Designing a nanobody against a HAD hydrolase-like protein

Target, a HAD hydrolase-like protein from Bacillales: MMKNYEYILFDLDGTLSDPKIGITKSVQYALKRMGITENNLDYLESFIGPPLQQSFLEFYSFDEPQIQTAITHYRERFIDKGMYENTLYEHIPSLLQELSDNGHTLVIATSKPTVFAEEILKYFNIHHHFDLIVGSNLDGTSTSKTEIIQHILHHYSDQPKGSFIMIGDRKHDIIA

Starting nanobody (VHH): EVQLVESGGGLVQAGGSLRLSCVASGITISDSPMAWYRQPPGNERDWVATILRNDGFYADSVKGRFTVSRDNAKNTLYLQMNSLEPEDTATYYCWDYRRRIWGQGTLVTVSS

This is the structural model for those sequences.
Amino acid sequence: MMKNYEYILFDLDGTLSDPKIGITKSVQYALKRMGITENNLDYLESFIGPPLQQSFLEFYSFDEPQIQTAITHYRERFIDKGMYENTLYEHIPSLLQELSDNGHTLVIATSKPTVFAEEILKYFNIHHHFDLIVGSNLDGTSTSKTEIIQHILHHYSDQPKGSFIMIGDRKHDIIA
Amino acid sequence: EVQLVESGGGLVQAGGSLRLSCVASGITISDSPMAWYRQPPGNERDWVATILRNDGFYADSVKGRFTVSRDNAKNTLYLQMNSLEPEDTATYYCWDYRRRIWGQGTLVTVSS
């Protein structure tokens, strides 16, 4: 129950919106530019959530130069199309409004780079509900959920930690 | 009328620099991601650089040599191109992601 928490932290991907098409097609594009054809987008759903660097290493054994090249290709398509090939879950706008009306402070905590998260939230016209939007850096630093949550707790350092709840840590659905 | 008009192209020797401009009219570029693409002779149009808010994104072939920027007061997108190579020879186009419109292009020729 969220009514006992002043601060509610939301993940973005898979929690507020379904990013499947945008992420998997942008990965597919990056792989094709690296000489790898993957026609089954379902196999690329494992890229949803973890940092891209980790996923290219784990699933394709790319070395560091290959990872950076793949991320460049991914971002080319992601900025063009992928950010907008995203579906906000139907109940989210009313949930966010209800939580705001009940006095909760809403925060985004995502492994996605902050600049992309901000653009996606503006695209959905829900960015105004959030007091703070914290994601990773574009250079691939600060991608762990732990680092992101610690940044948020530090930002609100005058508040007891018991005032915070995180929703959508990859394995959780929205509870509302 | 909505237009993107590129300028600043020309002939330059390898190792030289050029600055391209893309002037927008009928729209405001500050509210949209913007990009530069290029089309080498006889080839497809290739992505070069994108500006999203204040962050620049670059194709590997131009990283460290090219810088994308914009001047919102002049409604103008820029591409600063340094250390030019013959492979940079192309017609350069600006692109507005939100409105899905192209400029007419400006030719850059880099001689060896």

The site is mostly helical. The target offers hydrophobic side chains (I79, V115, F116 and the loop residue L138) bordered by acidic ones (E76, D80, E118, E119). At the start, the binder's CDR2 covers the hydrophobic patch, while its R53, R98 and R100 form salt bridges to target E118, E119 and D80, respectively.

All structures and binding outcomes here are computed rather than measured. Residues are numbered sequentially along each chain, not by an antibody scheme. Each mutant changes the binder, and is built on and compared with the best design so far.

1. Problem: If we swap in R53K+R98M, is the binder predicted to hold the target any differently? Solution: Yes, far more weakly. Binder R53 packs on target V115 and pairs with E118, though it lies near the like-charged K122, and binder R98 pairs with target E119. Methionine cannot keep that last salt bridge, which may matter, but the mutant has no reliable pose to inspect. The starting design stays.

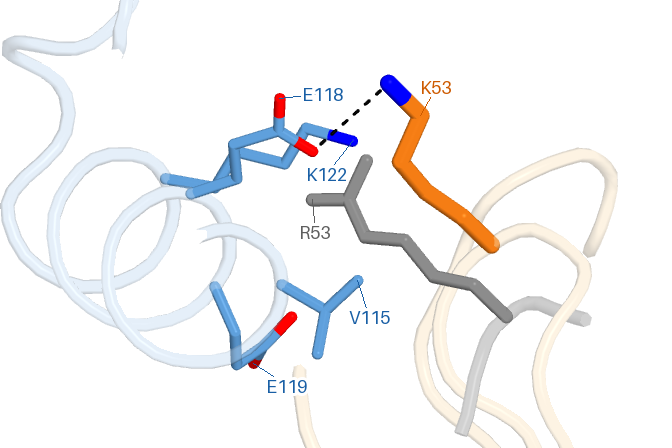
R53K beside target V115, E118, E119 and K122, with the old side chain gray, the new one orange and target residues blue. The close-ups each come from a single predicted structure, whose polar contacts are dashed; the text goes by what most predictions agree on, which may be fewer bonds.

2. Problem: Can P33S+L52M out-bind the best design so far? Solution: Yes, it is predicted to. In CDR1, P33 only grazes target Y84 and E119, whereas serine hydrogen-bonds to E119. In CDR2, the longer, flexible M52 keeps leucine's packing on target V115, F116 and E119 and adds I79 and M83. The pose also shifts: framework Y37 gains packing and a hydrogen bond with target D80, and framework W47 reaches I79. Binder R53, F57 and K63 lose touch with target V115, R75 and T72, respectively. Neither mutation can take sole credit, and both are carried forward.

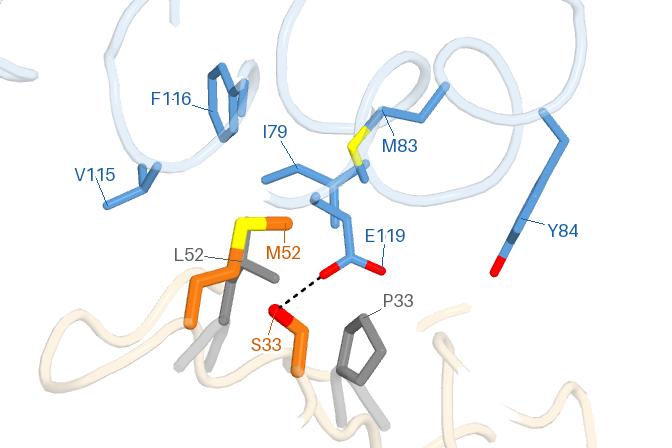
P33S+L52M among target I79, M83, Y84, V115, F116 and E119.

3. Problem: Is D31M+R100W a tighter or a looser binder? Solution: Much looser, by prediction. Binder D31 in CDR1 only brushes target K122, and R100 in CDR3 now just skims target Y84 and Y123. Such faint contacts do not explain the loss, and no dependable pose emerges for the two hydrophobic replacements.

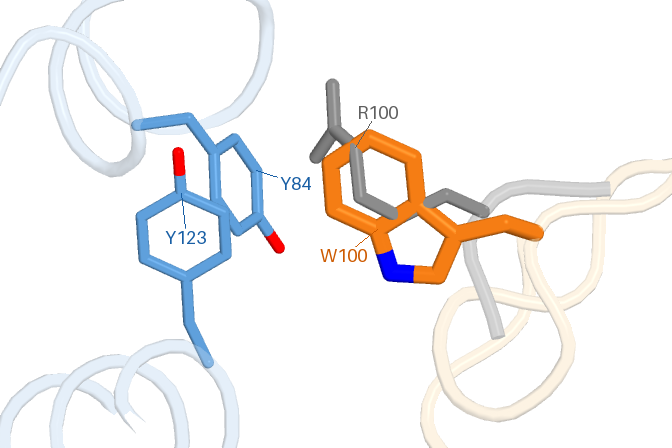
R100W near target Y84 and Y123.

4. Problem: Consider F57W+R100Q. Does it raise, lower or preserve predicted binding? Solution: It lowers it sharply. Binder F57 in CDR2 lies against target I79, F116 and L138, where tryptophan's larger ring may fit poorly. Glutamine also removes the charge at binder position 100. With the mutant's placement uncertain, the two effects cannot be separated.

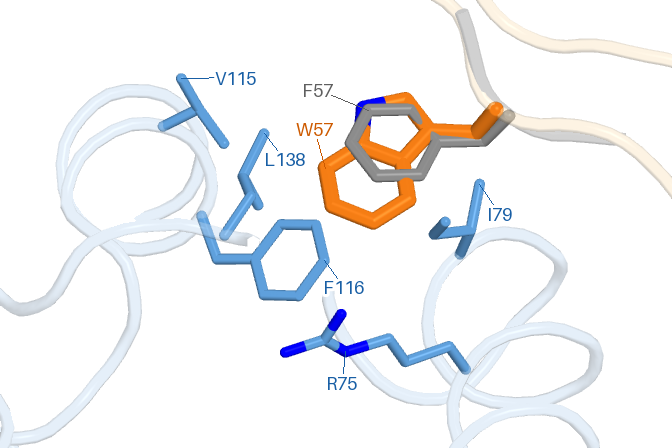
F57W beside target R75, I79, V115, F116 and L138.

5. Problem: Would the binder do better or worse after D31M+Y97K? Solution: Far worse, the model predicts. Binder Y97 in CDR3 packs on target Y84 and hydrogen-bonds to the backbone of I79. Lysine may replace these contacts poorly, but no trustworthy pose shows this, and the peripheral D31M could also contribute.

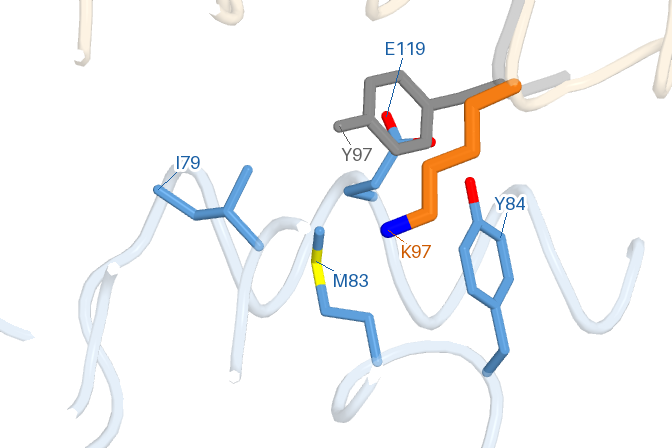
Y97K laid onto the earlier design's pose, near target I79, M83, Y84 and E119.

6. Problem: Does swapping in D31E+M52Y change the expected hold on the target? Solution: Yes, it weakens greatly, leaving no convincing pose. D31E keeps the charge at the edge of the site. M52Y puts a rigid ring where methionine fits among target I79, M83, V115, F116 and E119, so crowding is a plausible cause.

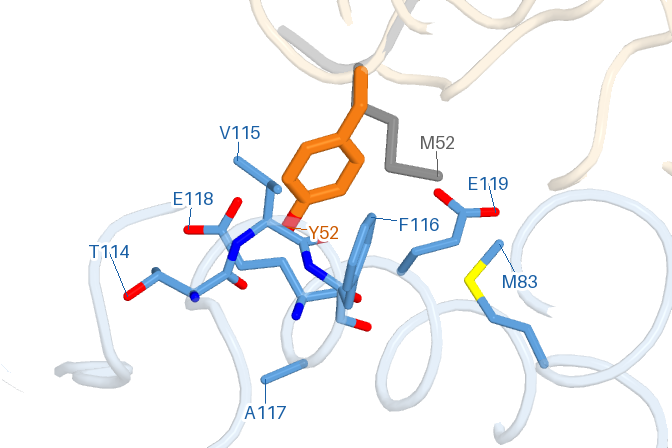
M52Y laid onto the earlier design's pose, near target M83, V115, F116 and E119.

7. Problem: Can D31Y+S33T bind more strongly than the best design so far? Solution: No, its predicted binding falls short. Binder Y31, like the aspartate, hardly meets target K122. Binder T33 keeps serine's hydrogen bond to target E119 and adds packing against it. These contacts do not account for the decline; an added contact is no guarantee of improvement.

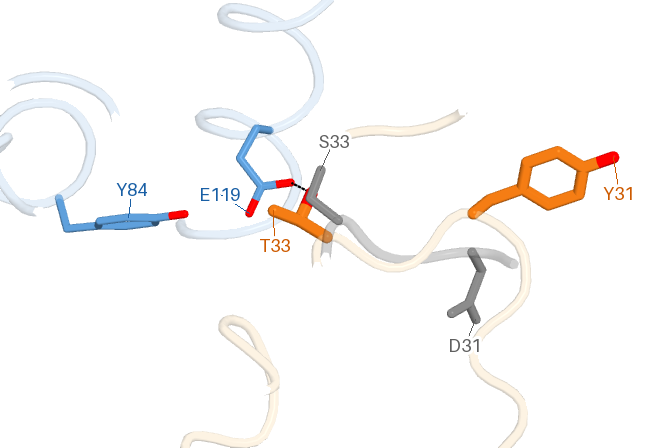
D31Y+S33T, with target Y84 and E119.

8. Problem: Relative to the best design so far, is S33A+R100E tighter or looser? Solution: Far looser in the model, with no settled pose. Alanine lacks the hydroxyl that binder S33 offers target E119. R100E reverses a charge near target Y84 and Y123, on the rim of an already acidic site. Either mutation could be responsible.

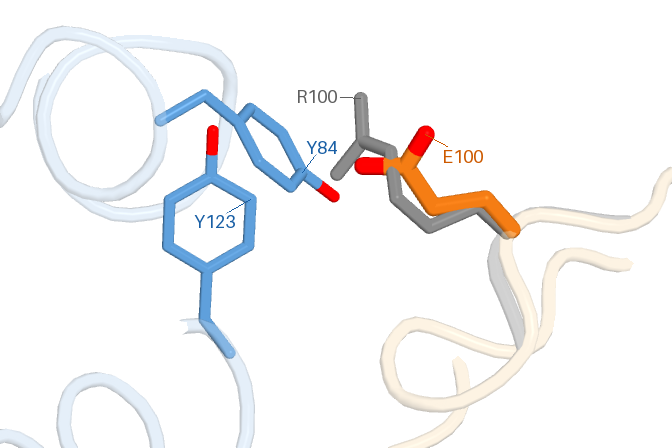
R100E laid onto the earlier design's pose, near target Y84 and Y123.

9. Problem: Take S33R+Y97H. Is binding expected to rise, fall or stay level? Solution: It falls steeply. Arginine could in principle pair with target E119, but may be too long for the space serine occupies. Histidine may not reproduce binder Y97's reach to target Y84 and the I79 backbone. Lacking a reliable pose, both ideas remain inferences.

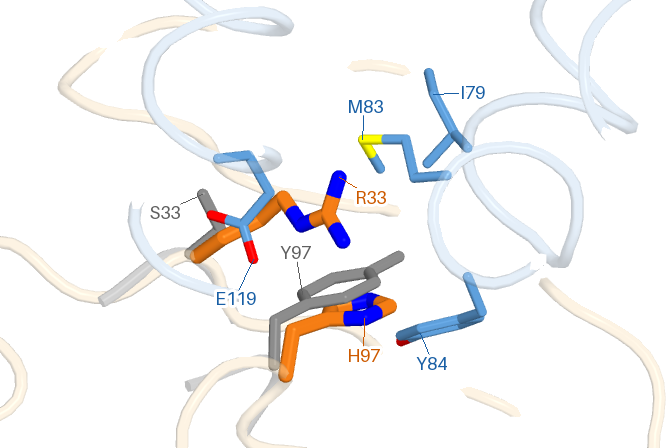
S33R+Y97H laid onto the earlier design's pose, near target I79, M83, Y84 and E119.

10. Problem: Would binding be better or worse after D55Y+F57M? Solution: Much worse, as computed, and the pose is unresolved. Both positions are in CDR2: D55 rests on target L138, and F57 on I79, F116 and L138. Methionine may cover this patch less well than a flat ring, though the pair alone cannot assign blame.

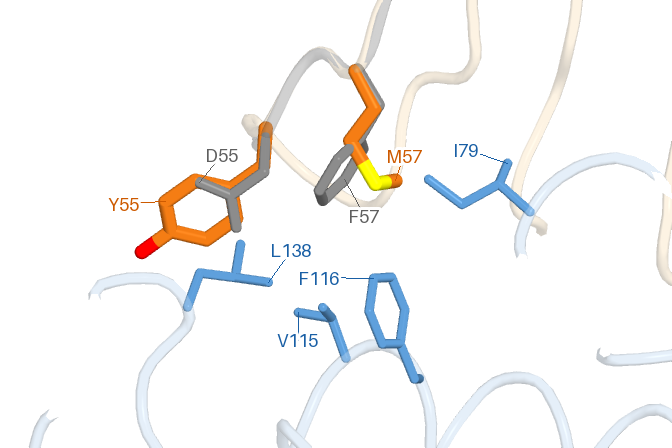
D55Y+F57M laid onto the earlier design's pose, near target I79, V115, F116 and L138.

11. Problem: With M52Y+R100V swapped in, does the binder hold on any differently? Solution: Yes, its predicted hold is far weaker, with no credible pose. Tyrosine again replaces the methionine lying on the target's hydrophobic patch. A second loss with a different partner strengthens the suspicion of crowding, although the other mutation also removes the marginally placed binder R100.

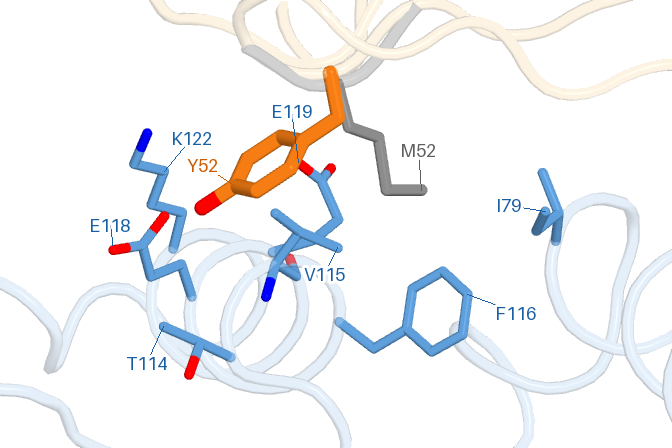
M52Y laid onto the earlier design's pose, near target I79, V115, F116 and E119.

12. Problem: Can R53N+R100I out-bind the best design so far? Solution: No, it is predicted to fall far short, and cannot be placed with confidence. Neutral asparagine cannot keep binder R53's salt bridge to target E118, and isoleucine removes another positive charge near target Y84 and Y123. The acidic site may tolerate these losses poorly.

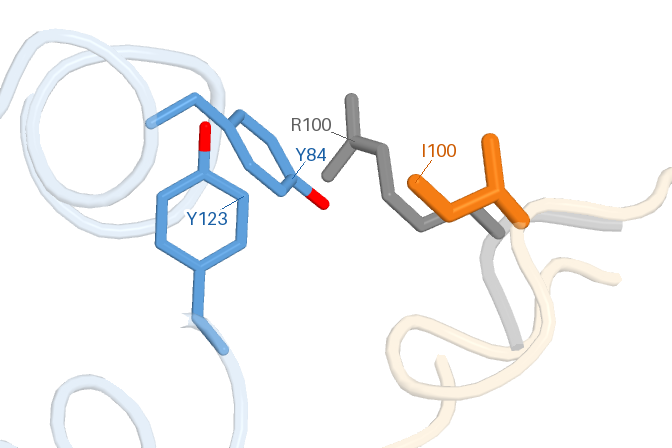
R100I laid onto the earlier design's pose, near target Y84 and Y123.

13. Problem: Built on P33S+L52M, is R53K+R98M a tighter or a looser binder? Solution: Tighter, by prediction, and both mutations are kept. Binder K53 preserves the salt bridge to target E118. Neither R98 nor M98 holds a steady target contact, so the contacts leave the gain unexplained. They do suggest why this pair fares differently than in mutant 1: binder R98 no longer has a salt bridge to lose, and S33 now engages target E119.

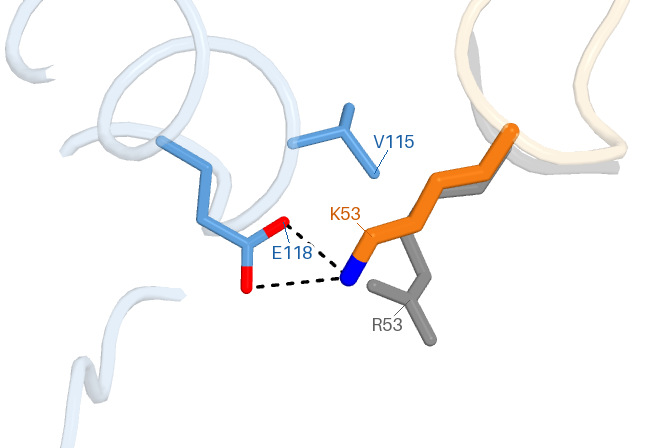
R53K beside target V115 and E118.

14. Problem: Consider D55Y+Y97R. Does it raise, lower or preserve modelled binding? Solution: It raises it greatly, and both mutations are carried forward. Binder Y55 keeps aspartate's contact with target L138 and adds V115, as suits a ring on a hydrophobic surface. Binder R97 keeps the packing on target Y84 and hydrogen-bonds to the backbone of D80. Elsewhere, binder M98 settles onto target E119 and Y123, while M52 leaves I79 and R100 leaves Y123. The credit cannot be divided, but D55Y's presence here points to F57M, or the earlier background, as the trouble in mutant 10.

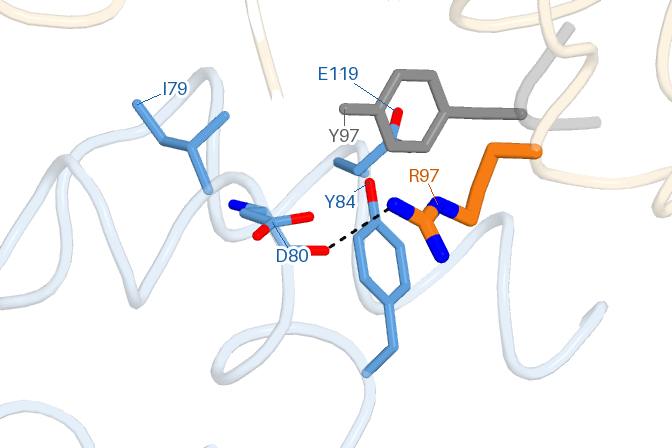
Y97R beside target I79, D80, Y84 and E119.

15. Problem: Would the binder fare better or worse after M52V+F57L? Solution: Far worse, the prediction says, with no firm pose. Binder M52 packs on target M83, V115 and E119, and F57 on I79, F116 and L138. Both replacements are hydrophobic but smaller, and may leave gaps over this patch.

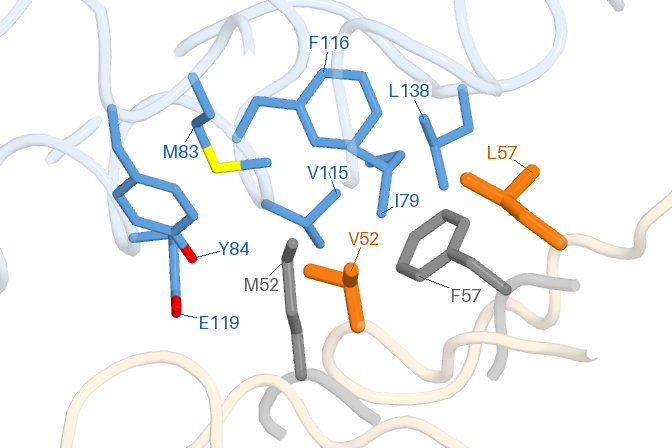
M52V+F57L among target I79, M83, Y84, V115, F116, E119 and L138.

The best design overall is mutant 14, which carries P33S+L52M+R53K+D55Y+Y97R+R98M. It is predicted to bind far better than the start, with a confidently modelled interface.

Final sequence: EVQLVESGGGLVQAGGSLRLSCVASGITISDSSMAWYRQPPGNERDWVATIMKNYGFYADSVKGRFTVSRDNAKNTLYLQMNSLEPEDTATYYCWDRMRRIWGQGTLVTVSS

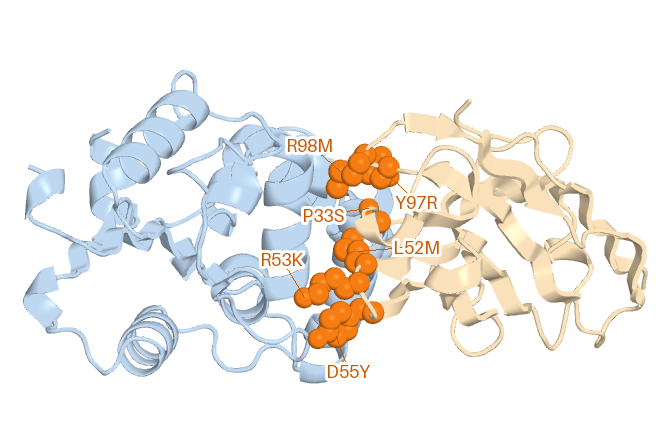
The final complex, with the target pale blue, the binder pale orange and side chains that differ from the start as orange spheres.

What does this target want? The predictions favor well-fitted hydrophobic side chains in CDR2: flexible M52 on target M83 and V115, aromatic Y55 on V115 and L138, and F57 on I79, F116 and L138. Around them, they favor a small hydrogen-bonding S33 for target E119, a positive K53 for E118, and a long R97 reaching Y84 and the D80 backbone. Binder M98 packs on target E119, K122 and Y123, but is favored only after P33S+L52M. The framework also contributes, with Y37 on target D80, W47 on E76, I79 and D80, T50 on I79, and D60 pairing with target R33 despite lying near the like-charged E76.

The predictions argue against tyrosine or valine at binder position 52, exchanging F57 or S33, removing the charge at 53, and lysine or histidine at 97. Every mutant that alters binder D31 or R100 also loses predicted binding, despite their faint contacts. Because all mutations come in pairs, these cautions apply to the combinations tried and do not isolate single residues.